The target was ATP-dependent (S)-NAD(P)H-hydrate dehydratase from Anopheles cruzii.

Target sequence: MSSENKSPLLERARNIVPHLETDRHKGQAGRIGIVGGSLEYTGAPYFAAISALKVGADLVHVFCPQAAAQVIKSYSPELIVHPLLDSNNAIMQIEPWLERLHVLVIGPGLGRDRLILQTVAELIRICR

Starting minibinder sequence: MPVILVDEEGYVVAIKEGDELVPFEDPASLEFDFPDGDTVIIRVYDDDGNLIATFPFPRRRRRR

All structures were predicted, and all effects on binding were computed from their interfaces rather than measured.

The first trial gave the binder alanine in place of Val6 and asparagine in place of both Asp7 and Asp36. Val6, in the first strand, had shared a backbone hydrogen bond with target Ile106, while the aspartates grazed target Gly107 and Gln28, respectively. The variant was predicted to bind better and became the parent sequence, the basis for further edits until another surpassed it. In a shifted pose, Ala6 kept the bond and packed against target Pro108. Binder Glu8 traded a salt bridge with target Arg112 for a backbone bond to target Gly109. The smaller side chain may have let the strand settle against this loop.

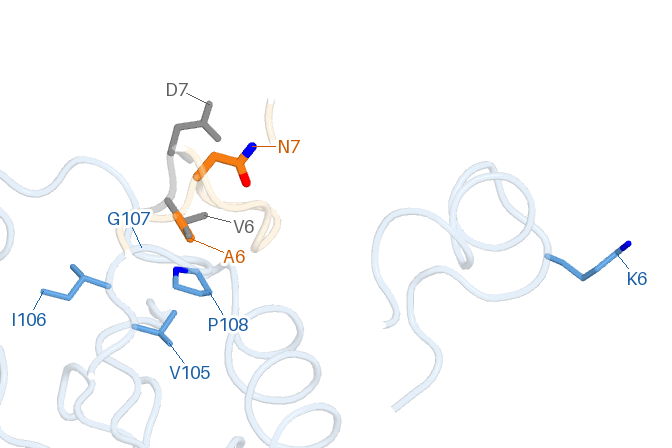
Alanine in place of Val6 and asparagine in place of Asp7, with old side chains gray, new ones orange and target residues, including Ile106 and Pro108, blue. Throughout, dashed lines are the polar contacts of just the one model drawn; a bond that most other predictions lack is treated as absent in the text.

Trial 2 put valine in place of Ile4 and lysine in place of Tyr11. Ile4 had rested on target Val103 and Val105, bonding to the backbone of target Leu104 and Ile106; Tyr11 had brushed target Ile16. The pair was computed to be favorable and joined the parent sequence. Val4 retained all but the Val103 contact, and Lys11 had no lasting partner. Valine suits β-strands, but the contacts did not explain the gain.

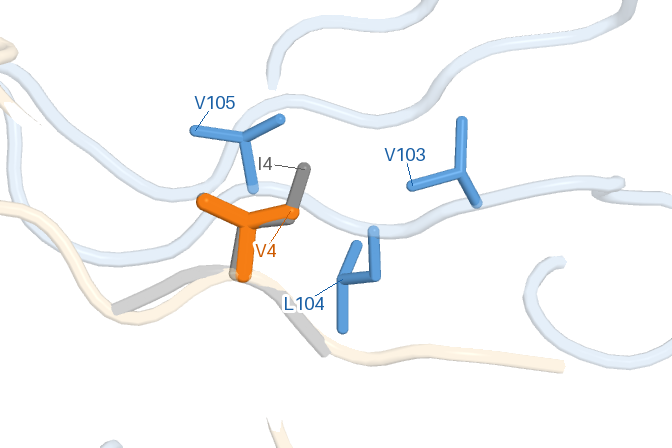
Valine in place of Ile4, beside target Val103, Leu104 and Val105.

Trial 3 introduced leucine in place of Ala6, which lay against target Pro108, and lysine in place of Glu8, a loop residue bonded to the backbone of target Gly109 and Gly111. These edits were predicted to destabilize the complex. The pose shifted, and although Leu6 added packing on target Val105, Lys8 lost both bonds and sat near target Arg112. Charge repulsion and extra bulk were both plausible causes.

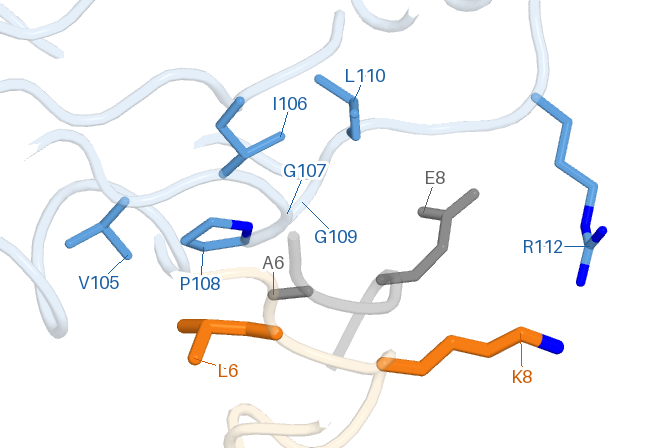
Leucine in place of Ala6 and lysine in place of Glu8, with target Val105, Pro108 and Arg112.

In trial 4, arginine stood in place of Glu9, which had no regular target partner, and aspartate in place of Phe34, a loop residue nestled against target Gly30, Ile32, Ala57 and His102. The variant came out behind in the prediction. The binder moved, leaving Asp34 just touching target Val55 and Arg9 just touching target Ala44. A small carboxylate was probably a poor substitute for a ring on this largely nonpolar patch.

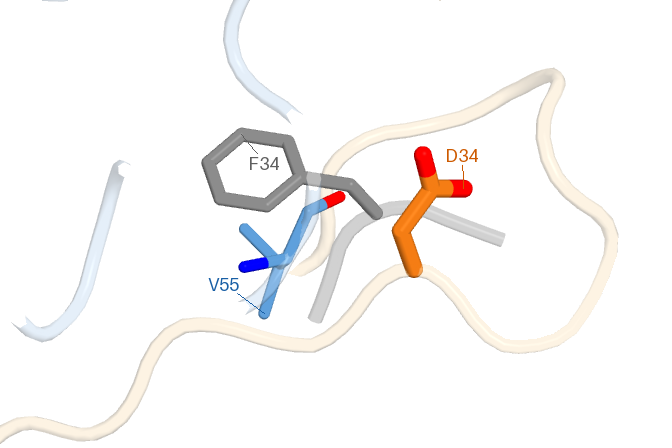
Aspartate in place of Phe34, near target Val55, with the parent overlaid on the variant's pose.

Trial 5 tested tryptophan in place of Pro2, which packed on target Val103 and bonded to target Leu104, and leucine in place of Asp38, which skimmed target His102. Weaker binding was predicted. Both new residues formed backbone bonds to His102, but binder Gly37 lost its own, and binder Phe32 left target Val105. The new contacts apparently did not repay those displaced.

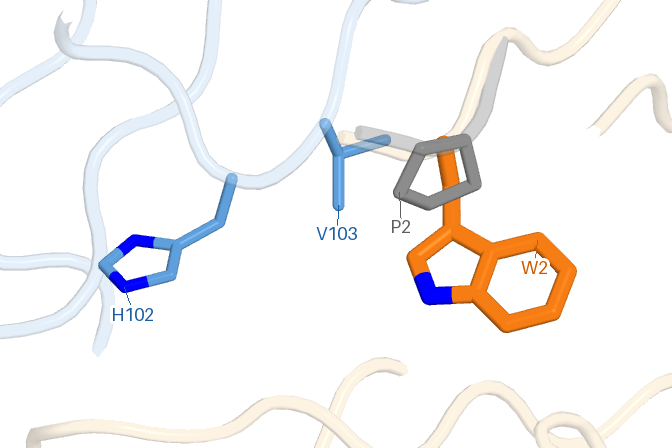
Tryptophan in place of Pro2, beside target His102 and Val103.

Trial 6 used isoleucine in place of Val3, which packed against target Ile106 and Cys127, and leucine in place of Glu17, a second-strand residue without a steady partner. Predicted binding was essentially unchanged, and the parent sequence stayed. Ile3 additionally reached target Ile124, while binder Lys16 lost its hydrogen bond to that residue, so the effects may have cancelled.

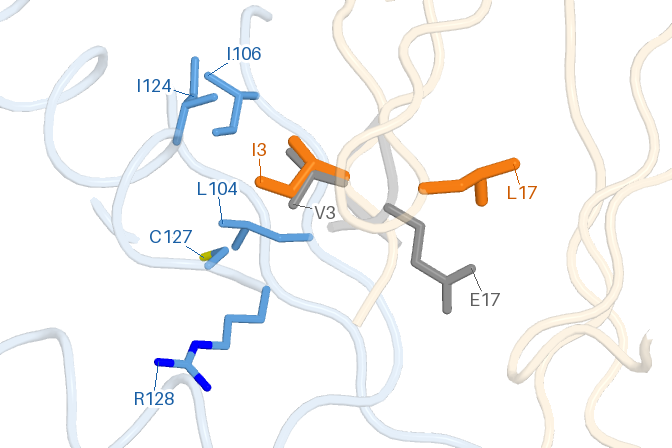
Isoleucine in place of Val3 and leucine in place of Glu17, with target Ile106, Ile124 and Cys127.

Trial 7 set valine in place of Glu8, the partner of target Gly109 and Gly111, and tyrosine in place of Phe32, which reached from the fourth strand to target Ile32, Val103 and Val105. The combination was computed to be unfavorable. Val8 kept the Gly109 bond and met target Tyr41, but in the shifted pose Tyr32 lay on target Leu117 and binder Phe34 lost most of its packing. The hydrophobic site may have accommodated a hydroxyl poorly.

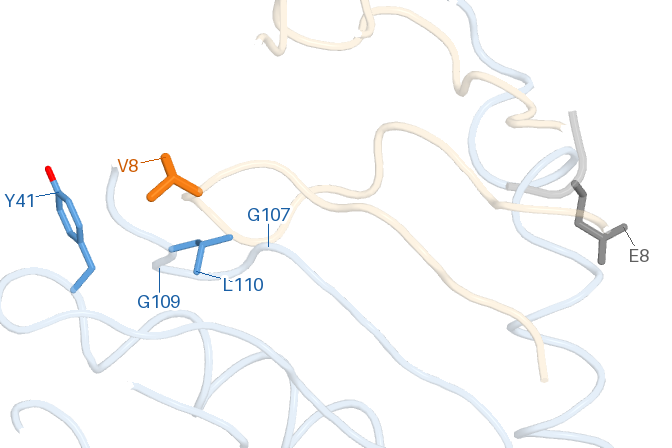
Valine in place of Glu8, near target Tyr41 and Gly109, with the parent overlaid on the variant's pose.

Trial 8 combined isoleucine in place of Asn7, tyrosine in place of Glu17 and alanine in place of Phe32. Asn7 had grazed target Gly107 and Pro108, Glu17 was unengaged, and Phe32 occupied its hydrophobic site. The variant was predicted to bind far worse. It docked differently, with Ile7 on target His102, Ala32 on target Ala121 and Ile124, and Tyr17 free. Removing the ring probably removed an anchor.

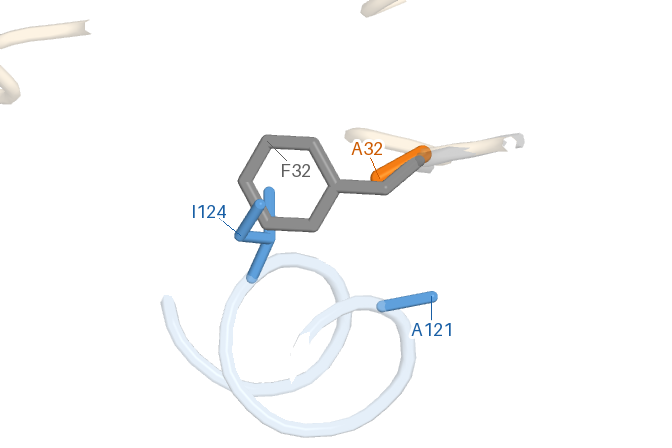
Alanine in place of Phe32, near target Ala121 and Ile124, with the parent overlaid on the variant's pose.

Trial 9 had phenylalanine in place of Ala6, beside target Pro108, with alanine in place of Gly37 and asparagine in place of Asp38, both at target His102. It fell far behind in the prediction. Phe6 covered target Val105, Gly107 and Pro108, but the pose shifted, and the backbone bonds from binder positions 8 and 37 to target Gly109 and His102 disappeared. The large ring may have pushed the strand out of position.

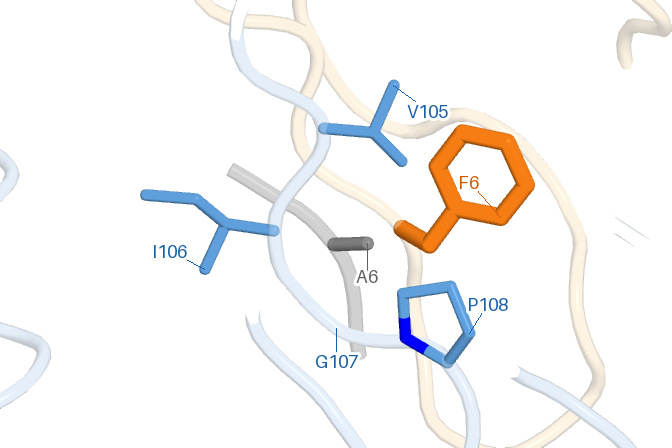
Phenylalanine in place of Ala6, along target Val105 to Pro108.

Trial 10 brought asparagine in place of Val4, valine in place of Phe34 and glutamate in place of Asp38. The old residues had touched the target at Val105, the patch around Ile32 and, lightly, His102. The edits were predicted to destabilize the complex greatly. Asn4 kept only its backbone bonds, Val34 and Glu38 made no lasting contact, and binder Phe32 lost its packing as the pose moved. Strand pairing seemed insufficient without the hydrophobic cluster.

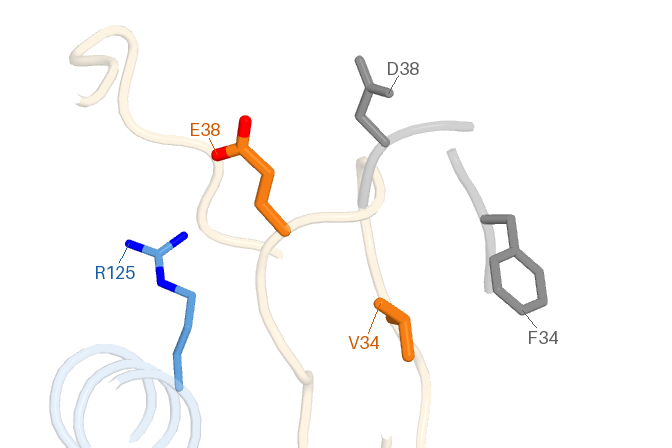
Valine in place of Phe34 and glutamate in place of Asp38, near target Arg125, with the parent overlaid on the variant's pose.

Trial 11 put lysine in place of Gly37, isoleucine in place of Val40 and proline in place of Arg60. Gly37 had bonded to target His102, Val40 had packed on it, and Arg60 was unengaged. The prediction was about level, so none was kept. In a shifted pose, Lys37 met target Gln28, Ile40 added target Val103, and Pro60 reached His102 as binder Phe34 left it. Contacts seemed to be redistributed without net benefit.

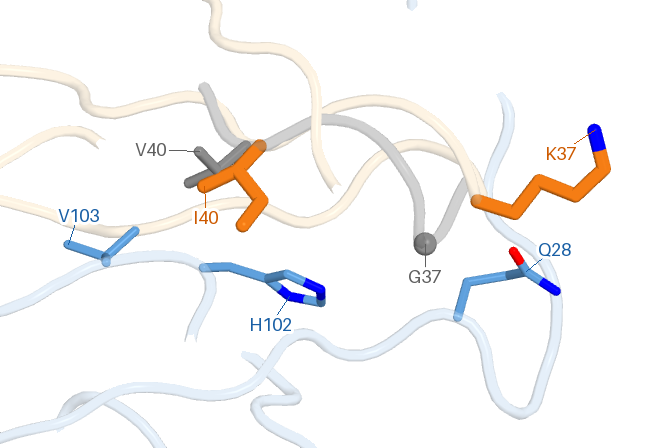
Lysine in place of Gly37 and isoleucine in place of Val40, near target Gln28, His102 and Val103, with the parent overlaid on the variant's pose.

Trial 12 paired isoleucine in place of Leu21, an unengaged third-strand residue, with proline in place of Gly37, the partner of target His102. The edits were computed to be neutral and were set aside. Ile21 remained free and Pro37 preserved the backbone bond, suggesting that this loop did not need glycine's flexibility.

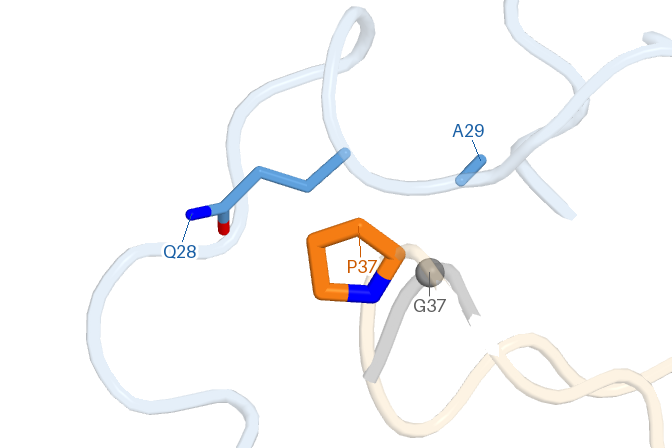
Proline in place of Gly37, beside target Gln28 and Ala29.

Trial 13 tested asparagine in place of Ala6 and serine in place of Gly37, whose backbones bonded to target Ile106 and His102, respectively. The variant was predicted to bind more weakly. Both bonds survived, and Asn6 packed on target Gly107 and Pro108. Since position 37 had tolerated other residues, the larger, polar side chain at position 6 was the likelier cause.

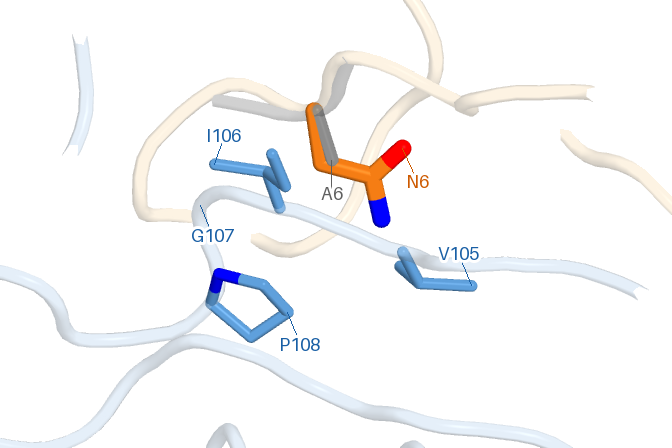
Asparagine in place of Ala6, along target Val105 to Pro108.

Trial 14 introduced glutamate in place of Gly37, still bonded to target His102, and leucine in place of Arg62, a tail residue lacking a steady partner. The variant came out ahead in the prediction and became the parent sequence. As the pose shifted, Glu37 merely grazed target Gln28, but Leu62 packed on target Arg31, Arg100 and His102, and binder Arg59 engaged target Ala29 and His102. Exchanging a positive charge for a nonpolar group near two arginines may have let the tail dock, although neither edit was tested alone.

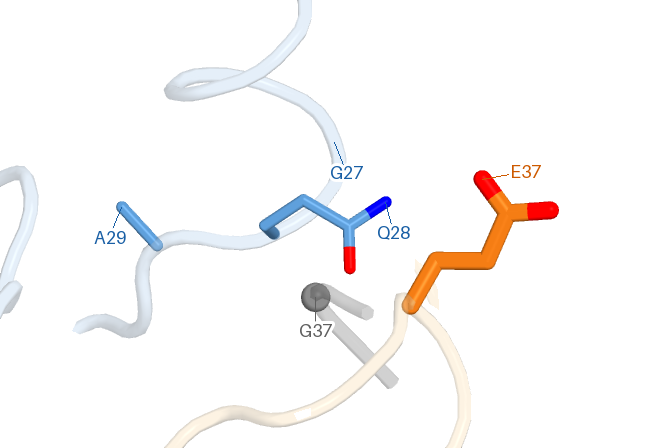
Glutamate in place of Gly37, beside target Gly27, Gln28 and Ala29.

Trial 15 used lysine in place of Met1, threonine in place of Val4 and glutamine in place of Phe32. Met1 had lain along target Leu101 to Leu104, Val4 on target Val105, and Phe32 among target Ile32, Ala52, Val103 and Val105. The set was computed to be strongly unfavorable. No reliable binding arrangement emerged, perhaps because three hydrophobic contacts had turned polar at once.

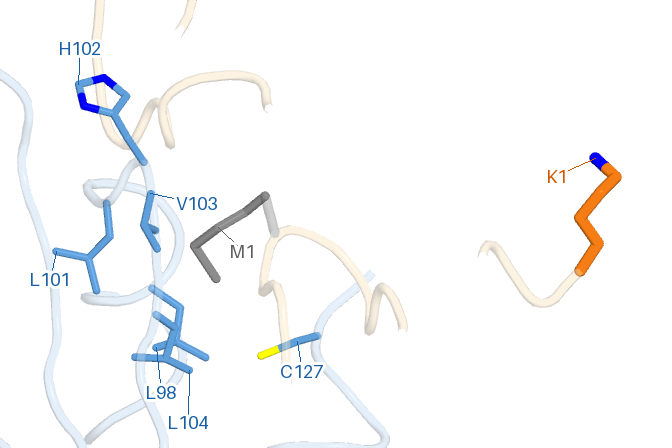
Lysine in place of Met1, overlaid on the parent's pose near target Leu101 to Leu104.

In trial 16, tyrosine stood in place of Val4, threonine in place of Glu37 and serine in place of Arg59. Val4 had contacted target Val105, Glu37 had brushed target Gln28, and Arg59 had held target Gln28, Ala29 and His102. Much weaker binding was predicted. Tyr4 kept its backbone bonds but switched to target Val103, Thr37 engaged Ala29 and His102, and Ser59 lost contact. Bulk in the strand or the loosened tail could have been responsible.

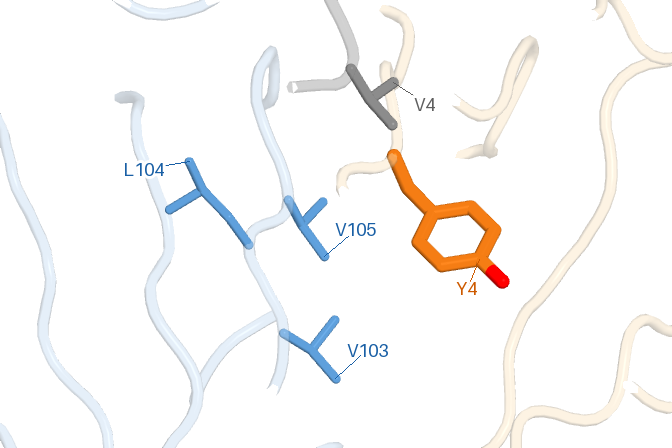
Tyrosine in place of Val4, beside target Val103, Leu104 and Val105.

Trial 17 combined arginine in place of Ser29, lysine in place of Asp38 and threonine in place of Pro56, none of which consistently touched the target. The prediction hardly moved, and the parent sequence was retained. The new residues were equally unengaged, which probably explained the tolerance.

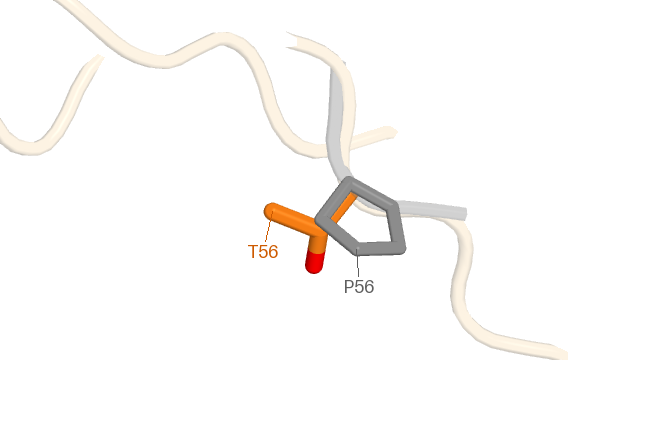
Threonine in place of Pro56, with no target residue near enough to draw.

Trial 18 set lysine in place of Glu8, glutamate in place of Phe32 and valine in place of Ile42. Glu8 had bonded to target Gly109 and Gly111, Phe32 had filled its hydrophobic site, and Ile42 had skimmed target Val103. The variant was predicted to bind far more weakly. It could not be placed with confidence; likely reasons were a charge in the nonpolar site and repulsion from target Arg112.

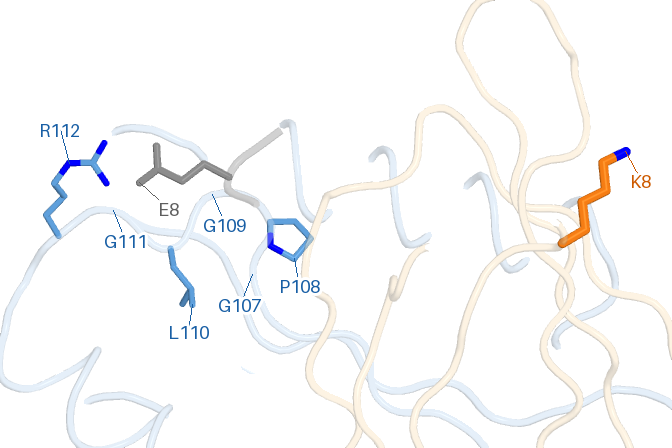
Lysine in place of Glu8, overlaid on the parent's pose near target Gly109, Gly111 and Arg112.

Trial 19 put threonine in place of the unengaged Pro56 and proline in place of Arg60, whose backbone bonded to target His102. The variant roughly tied in the prediction and was not adopted. Neither new residue held a contact, while binder Met1 gained target Cys127, so that bond appeared dispensable.

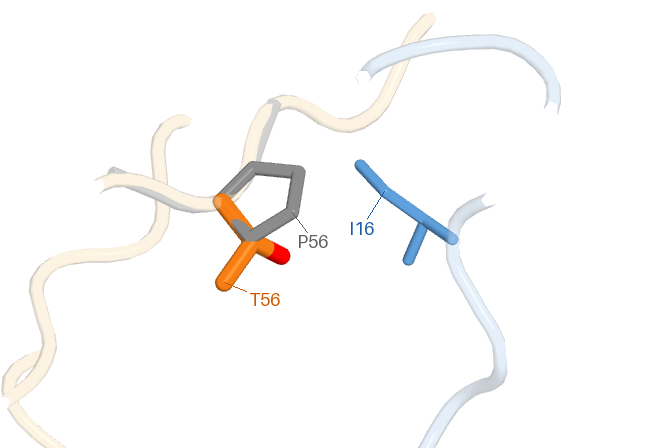
Threonine in place of Pro56, near target Ile16, with the parent overlaid on the variant's pose.

The best design was that of trial 14, carrying Val4, Ala6, Asn7, Lys11, Asn36, Glu37 and Leu62. It was predicted to bind far better than the start, through a confidently modelled interface.

Final sequence: MPVVLANEEGKVVAIKEGDELVPFEDPASLEFDFPNEDTVIIRVYDDDGNLIATFPFPRRRLRR

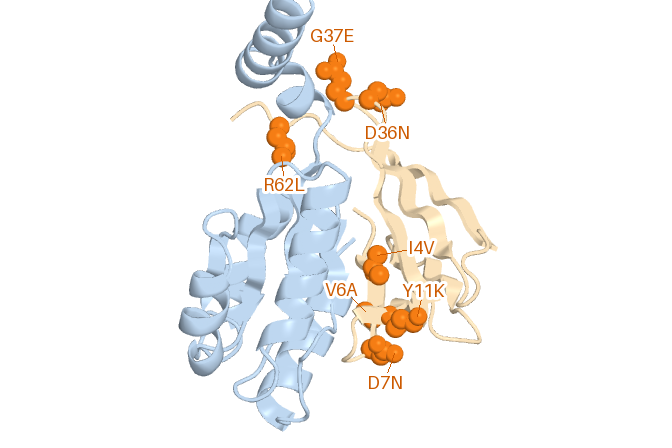
The final complex, with the target pale blue, the binder pale orange and side chains differing from the start as orange spheres.

Overall, the predictions favored a binder whose backbone at positions 2, 4, 6 and 8 paired with target Leu104, Ile106 and Gly109. Along this stretch they favored nonpolar residues at positions 1 and 3, a compact hydrophobic one at 4, alanine at 6 and glutamate at 8. Binder Phe32 and Phe34 covered the nonpolar surface around target Ile32, while Arg59 and a nonpolar residue at 62 held the tail near target His102. Binder position 37 accepted varied side chains. Because edits came in groups, these individual preferences remained inferences. The predictions argued against bulk or polarity at binder positions 4 and 6, positive charge at 8, and small or polar replacements for either phenylalanine, even when the variant made new contacts elsewhere.